The starting design is a 94-residue helical minibinder that rests its third and fourth helices against a CASTOR ACT domain-containing protein from Pseudoalteromonas.

Target sequence: MNFNLRVLPELYSIYKLKDLSNIELPKTREFFSLTVTDDEYSLISSVEIDSEYESVSRNWKCIKVDGELPFDAVGVTASLCSAVANGGVSLFAVCTHDRDFILIEENTLEQAIELLKGAGHKFDL

Starting binder sequence: SGERERILNRFEAAAFRLARAVNAKDEGGVRRAKREIFSALEELVRKGRMSERSARSLERLADQYISRGRMSPRDAEQYVRSARTNVRLYELLN

A model of the two together, with the target as the first chain:
Amino acid sequence: MNFNLRVLPELYSIYKLKDLSNIELPKTREFFSLTVTDDEYSLISSVEIDSEYESVSRNWKCIKVDGELPFDAVGVTASLCSAVANGGVSLFAVCTHDRDFILIEENTLEQAIELLKGAGHKFDL
Amino acid sequence: SGERERILNRFEAAAFRLARAVNAKDEGGVRRAKREIFSALEELVRKGRMSERSARSLERLADQYISRGRMSPRDAEQYVRSARTNVRLYELLN
Repeated sequence: MNFNLRVLPELYSIYKLKDLSNIELPKTREFFSLTVTDDEYSLISSVEIDSEYESVSRNWKCIKVDGELPFDAVGVTASLCSAVANGGVSLFAVCTHDRDFILIEENTLEQAIELLKGAGHKFDL
Repeated sequence: SGERERILNRFEAAAFRLARAVNAKDEGGVRRAKREIFSALEELVRKGRMSERSARSLERLADQYISRGRMSPRDAEQYVRSARTNVRLYELLN
């Protein structure tokens, strides 16, 4: 199963936040993700934040899977992640109601693109 | 090429001017910097160095900084880096 992919234009940072104070939803955005668990507040944002954080990893790019994925589509995320990971490139995946996003460090982005193209995927500009 | 780099240098200068103007609440400075940013992005598209979609997304990001009323020096650095990376990716993918 092959997809049309698009590299989003923004650079993203991945934060481990101390708390949720001062978090603002961007008015316009391509991608923004907040994940809350019982022991972590994890934020992915293209805009610098005012909130206190424990750590940050900067200079990530986001690859968006174009098109809506039905909930019962089997193995889509796994297939995309495997193409990249089997080539030795680190990634974060974020799955939403409609689609998948894959975060790749900027310095390995070209490798990830080639791995995904080698798996038969196409990139839209 | 020298032309591509000239446009990107113009974009970079305008991005830092935008950051200063946004933080200073200088409405005239914001308008002028935004105009120069948008002009540089449009020129990159016209010269075949960036897709229209990417340029529009970067324009929306500038409007996000303006609407927010804050644009840190790091925001400006990342914004410039985003534009430069998009030009390089367009070259790779086109």

Helix 3 lies along the target's Pro9, Pro26, Glu30 and Val47. Helix 4 runs from target Glu48 past Leu11 and Glu106 to Phe123 and Leu125. Several binder arginines pair with acidic target side chains along the way.

Every structure and binding outcome here comes from computation, with no experimental measurement behind it. Each mutant carries one substitution in the binder and is compared with the reference, the best design so far.

## Mutant 1: R81N

Problem: What does R81N, in helix 4, do to the starting design?

Solution: Predicted affinity falls. Arg81 lies against target Leu11 and Glu106 and forms a salt bridge with the latter. Short, neutral asparagine only grazes Leu11, so the loss of reach and charge probably explains the drop. Arg81 stays.

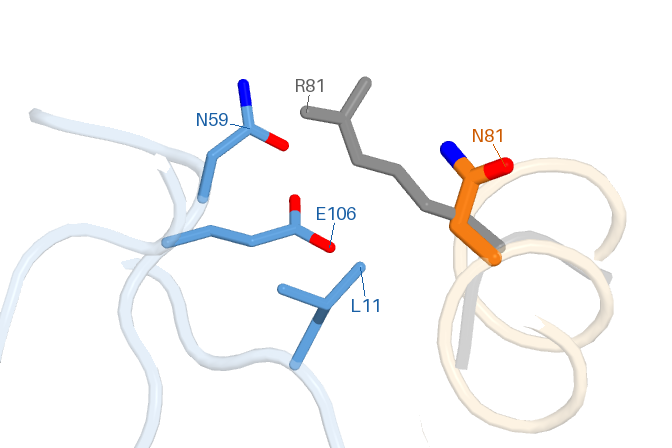
R81N, with the old side chain in gray, the new one in orange, and target Leu11, Asn59 and Glu106 in blue. The close-ups each come from a single predicted structure, whose polar contacts are dashed; the discussion ignores those that don't recur across predictions.

## Mutant 2: E5Q

Problem: How does E5Q, in helix 1, compare?

Solution: Predicted affinity is essentially unchanged. Neither Glu5 nor Gln5 keeps up any contact with the target, so this charge seems to matter little to the interface. The reference stands.

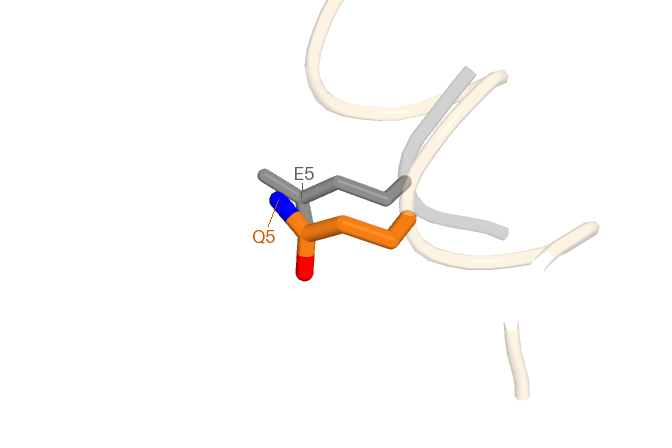
E5Q, with no target residue near enough to draw.

## Mutant 3: Q64E

Problem: What follows from Q64E, in helix 3?

Solution: The mutant is predicted to bind more tightly and becomes the reference. Gln64 rests on target Pro26. Glu64 does too, and adds hydrogen bonds to the backbone of Lys27 and Thr28. A carboxylate is a good acceptor for backbone NH groups, which likely accounts for the gain. Elsewhere, binder Arg53 bonds to the backbone of target Leu125, while binder Asn86 loses its hold on Pro9.

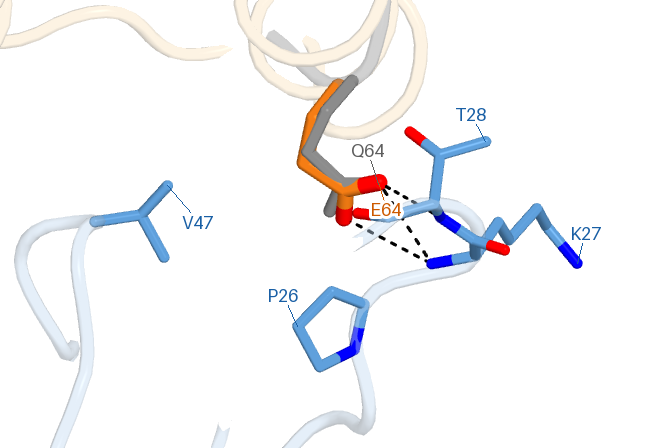
Q64E beside target Pro26, Lys27, Thr28 and Val47.

## Mutant 4: T85L

Problem: How does T85L, in helix 4, fare?

Solution: It scores about level with the reference and is not kept. Thr85 hydrogen-bonds to target Glu106, whereas leucine makes nonpolar contact with Leu11 and Glu106. Binder Asn86 also regains its hold on Pro9. These gains appear to offset the lost bond.

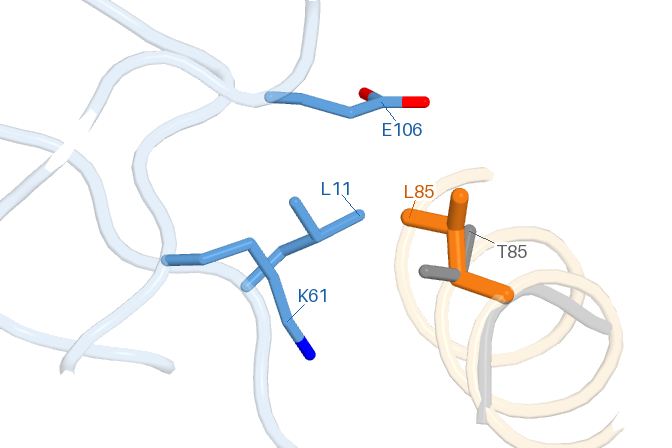
T85L with target Leu11, Lys61 and Glu106.

## Mutant 5: R81K

Problem: What is the effect of R81K, in helix 4?

Solution: Predicted affinity holds steady. Like arginine, lysine lies against target Leu11 and Glu106 and forms the Glu106 salt bridge. Together with R81N, this suggests that a long, positive side chain is what matters here. The reference keeps Arg81.

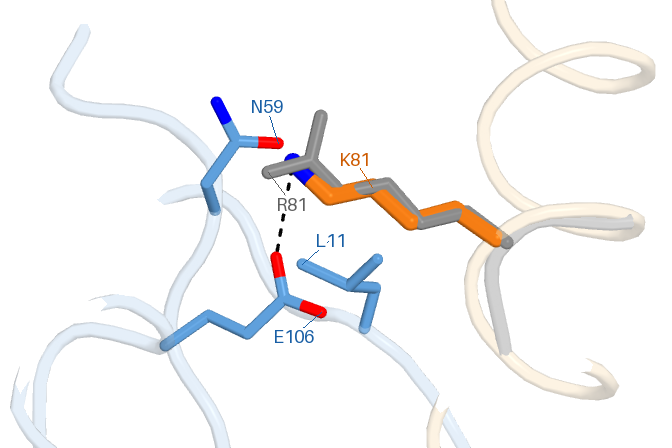
R81K with target Leu11, Asn59 and Glu106.

## Mutant 6: N86P

Problem: What happens with N86P, also in helix 4?

Solution: Predicted affinity is far lower, and Asn86 stays. Asparagine only brushes target Pro9 in the reference, and the mutant cannot be placed reliably on the target, so its contacts are unknown. Proline lacks the backbone NH that a helix needs and may distort this one.

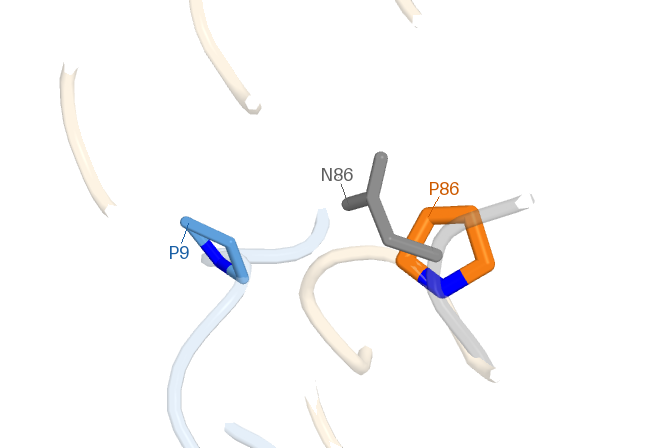
N86P laid onto the reference's pose, near target Pro9.

## Mutant 7: S57D

Problem: Which way does S57D, in helix 3, move the prediction?

Solution: The substitution is expected to reduce affinity and is dropped. Ser57 touches target Pro9 and Glu30 and hydrogen-bonds to Glu30. Aspartate keeps Pro9 and forms a salt bridge with Arg6, but gives up Glu30, plausibly because the two acids repel. Binder Arg53 also loses its bond to Leu125.

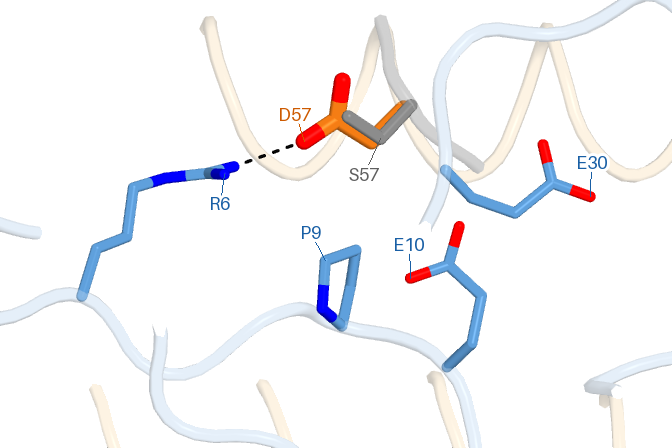
S57D among target Arg6, Pro9, Glu10 and Glu30.

## Mutant 8: L58F

Problem: How does L58F, in helix 3, compare?

Solution: It scores below the reference, so Leu58 remains. Both side chains sit on target Pro9, so the direct contact does not explain the result. The larger ring may nudge its neighbors: binder Ser51 and Arg53 rearrange around target Asp124 and Leu125, and Ser57 sits less snugly against Glu30.

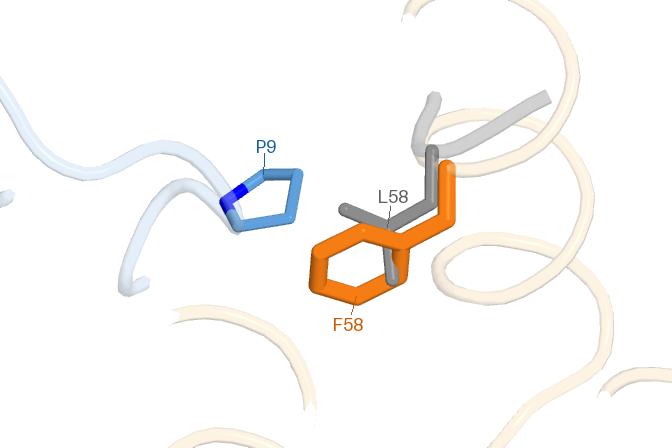
L58F next to target Pro9.

## Mutant 9: S82E

Problem: What does S82E do in helix 4?

Solution: The mutant is predicted to bind more weakly and is set aside. Ser82 hydrogen-bonds to the backbone of target Leu11. Glutamate loses that bond, although it touches Pro9, Glu10 and Leu11 and forms a salt bridge with Arg29. Binder Ser57 also switches from Glu30 to Arg29. The longer side chain seems to unsettle a close fit.

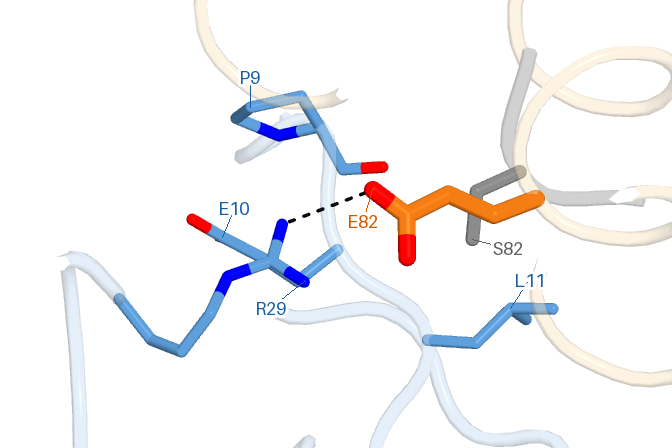
S82E with target Pro9, Glu10, Leu11 and Arg29.

## Mutant 10: E64Y

Problem: What is the outcome of E64Y, in helix 3?

Solution: Predicted affinity is lower, and Glu64 is retained. Tyrosine keeps the contact with target Pro26 and reaches Val47, but forfeits glutamate's bonds to the backbone of Lys27 and Thr28. Those bonds appear to be worth more than the added nonpolar contact.

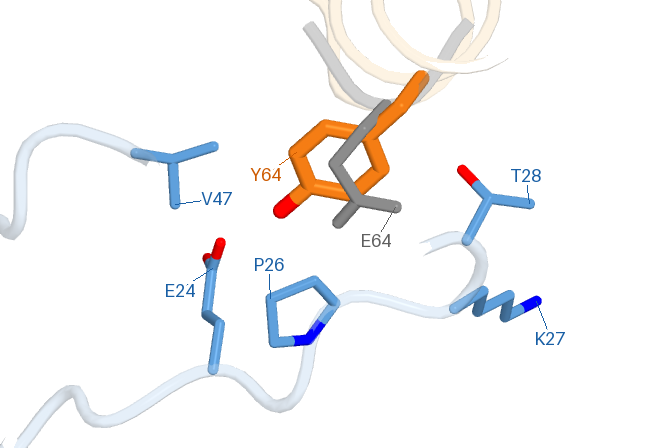
E64Y with target Glu24, Pro26, Lys27, Thr28 and Val47.

## Mutant 11: S54Y

Problem: How does S54Y, in helix 3, fare?

Solution: Predicted affinity falls, and the reference keeps Ser54. Serine hardly meets target Pro9, while tyrosine lies against Arg6 and Leu125 and bonds to the backbone of Val7. However, binder Ser57, Leu58 and Arg60 lose contacts with Glu30, Pro9 and Thr28, respectively. The ring may wedge this stretch of helix away from the target.

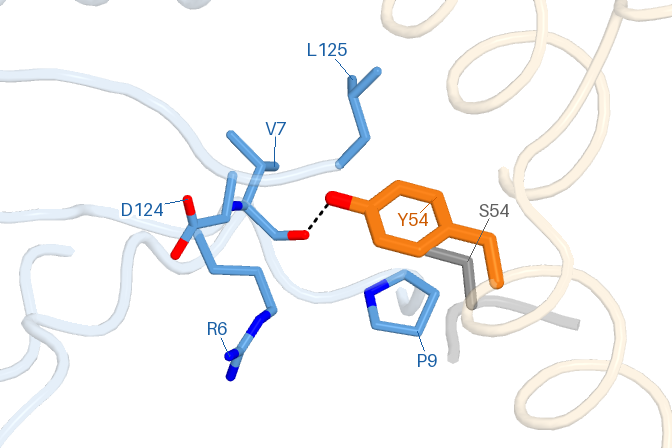
S54Y among target Arg6, Val7, Pro9, Asp124 and Leu125.

## Mutant 12: S82R

Problem: What follows from S82R, in helix 4?

Solution: The mutant scores far below the reference and is discarded. Arginine touches target Pro9 and Glu10 and bonds to the backbone of Ser46, but serine's bond to Leu11 is gone. So is the bond from binder Ser57 to Glu30. With long side chains of either charge faring worse, size is the likelier problem at position 82.

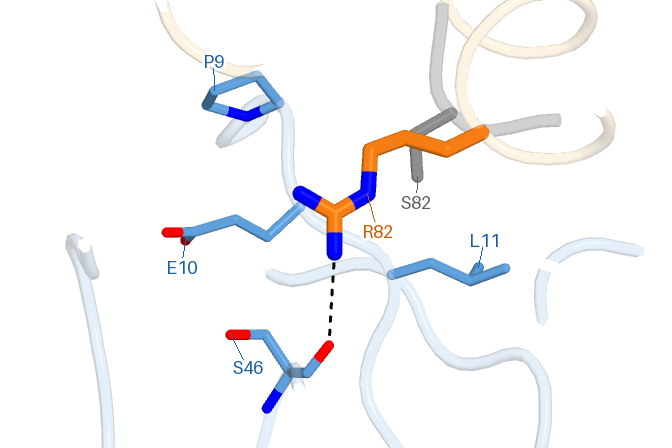
S82R with target Pro9, Glu10, Leu11 and Ser46.

## Mutant 13: L58E

Problem: What is the effect of L58E, in helix 3?

Solution: It is expected to reduce affinity, so Leu58 stays. Glutamate all but loses leucine's contact with target Pro9, and binder Ser57 lets go of Glu30. Taken with L58F, this suggests that the nonpolar proline ring suits a greasy partner of moderate size.

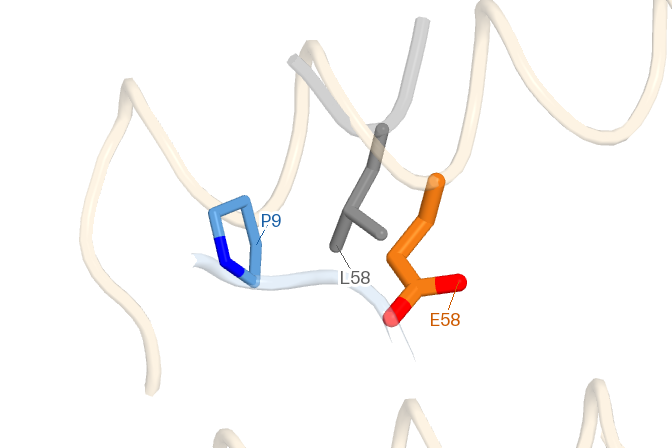
L58E next to target Pro9.

## Mutant 14: N86Q

Problem: What happens with N86Q, in helix 4?

Solution: Predicted affinity rises, and this mutant becomes the reference. Asn86 only skims target Pro9. Glutamine, one methylene longer, settles against it and hydrogen-bonds to the backbone of Val7, so extra reach is the probable cause. Binder Ser82 gains a bond to the Pro9 backbone, though Arg53 loses its bond to Leu125.

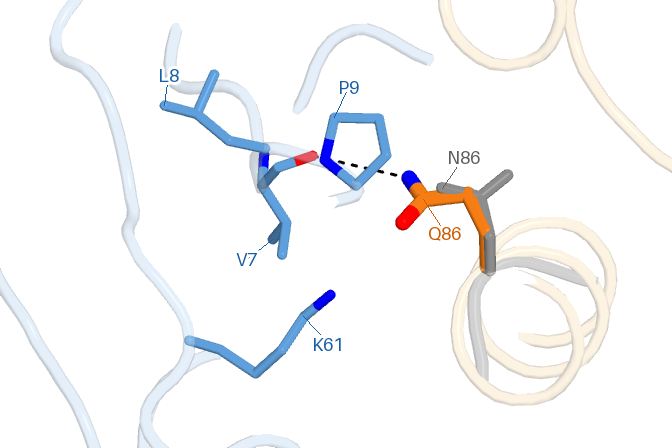
N86Q with target Val7, Leu8, Pro9 and Lys61.

## Mutant 15: S72K

Problem: What does S72K do in the loop between helices 3 and 4?

Solution: It is expected to enhance affinity and is carried forward. Ser72 scarcely reaches target Glu48. Lysine lies along Glu48, bonds to the backbone of Ile49 and forms a salt bridge with Asp50. A long, positive side chain seems well matched to this acidic loop. Binder Arg53 also recovers its bond to Leu125, and Leu61 and Arg68 settle against target Glu10 and Glu24.

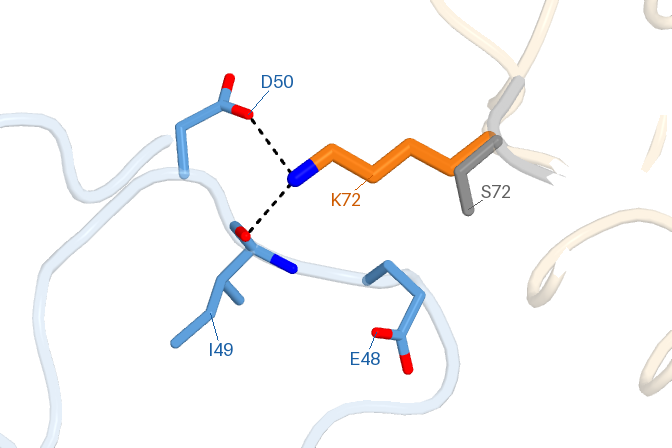
S72K beside target Glu48, Ile49 and Asp50.

## Mutant 16: D75Q

Problem: How does D75Q, in helix 4, compare?

Solution: The mutant is predicted to bind much more weakly, and Asp75 stays. Both side chains touch target Glu48, but only aspartate hydrogen-bonds to its backbone. Binder Tyr65 and Leu61 also lose contact with Val47 and Glu10, and Arg53 loses a salt bridge with Asp66. Despite the acidic surroundings, the short carboxylate appears to anchor this region.

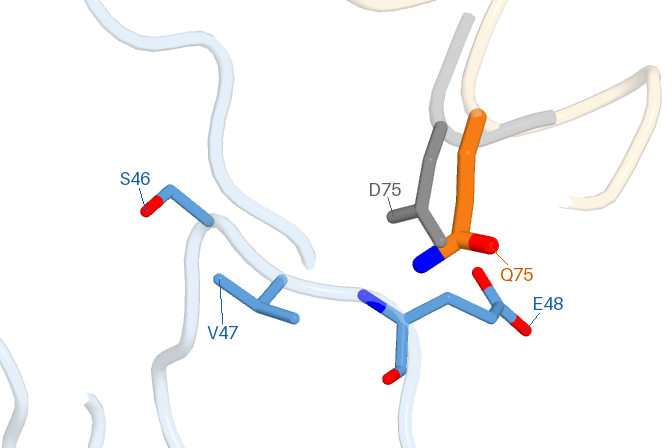
D75Q with target Ser46, Val47 and Glu48.

## The overall best design

The best design combines Q64E, N86Q and S72K. Its modelled interface is confident, and its predicted affinity is far higher than the starting design's.

Final binder sequence: SGERERILNRFEAAAFRLARAVNAKDEGGVRRAKREIFSALEELVRKGRMSERSARSLERLADEYISRGRMKPRDAEQYVRSARTQVRLYELLN

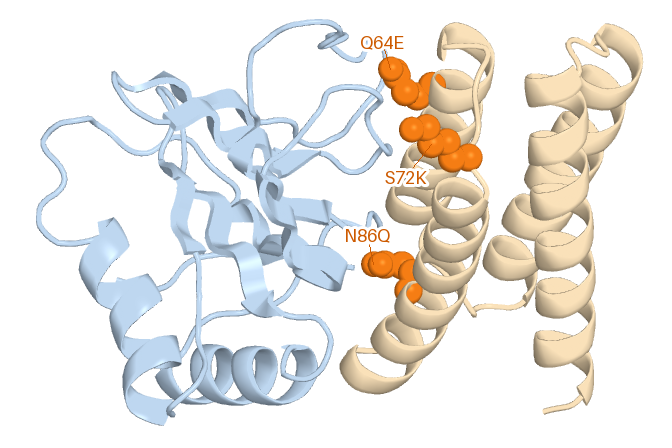
The whole final complex, with the target in pale blue, the binder in pale orange, and the side chains that differ from the start as orange spheres.

## What this target wants

The predictions favor side chains with the right length and chemistry to hydrogen-bond to the target's backbone. These are binder Glu64 at Lys27 and Thr28, Asp75 at Glu48, Ser82 at Pro9 and Leu11, and Gln86 at Val7.

They also favor long, positive side chains facing acidic ones: lysine at binder position 72 for Asp50, and arginine or lysine at 81 for Glu106. In helix 3, serine suits positions 54 and 57, and leucine suits 58. Position 85 accepts threonine or leucine.

Other binder residues contribute contacts but are untested. Arg60, Arg68, Arg70, Arg74 and Arg88 form salt bridges, while Leu89, Tyr90 and Leu93 cover a nonpolar patch made of target Val7, Leu109, Phe123 and Leu125.

The predictions argue against bulk at 54, 58 and 82, acids at 57 and 58, tyrosine at 64, glutamine at 75, asparagine at 81 and proline at 86. On this surface, a new contact often fails to pay when it displaces existing ones.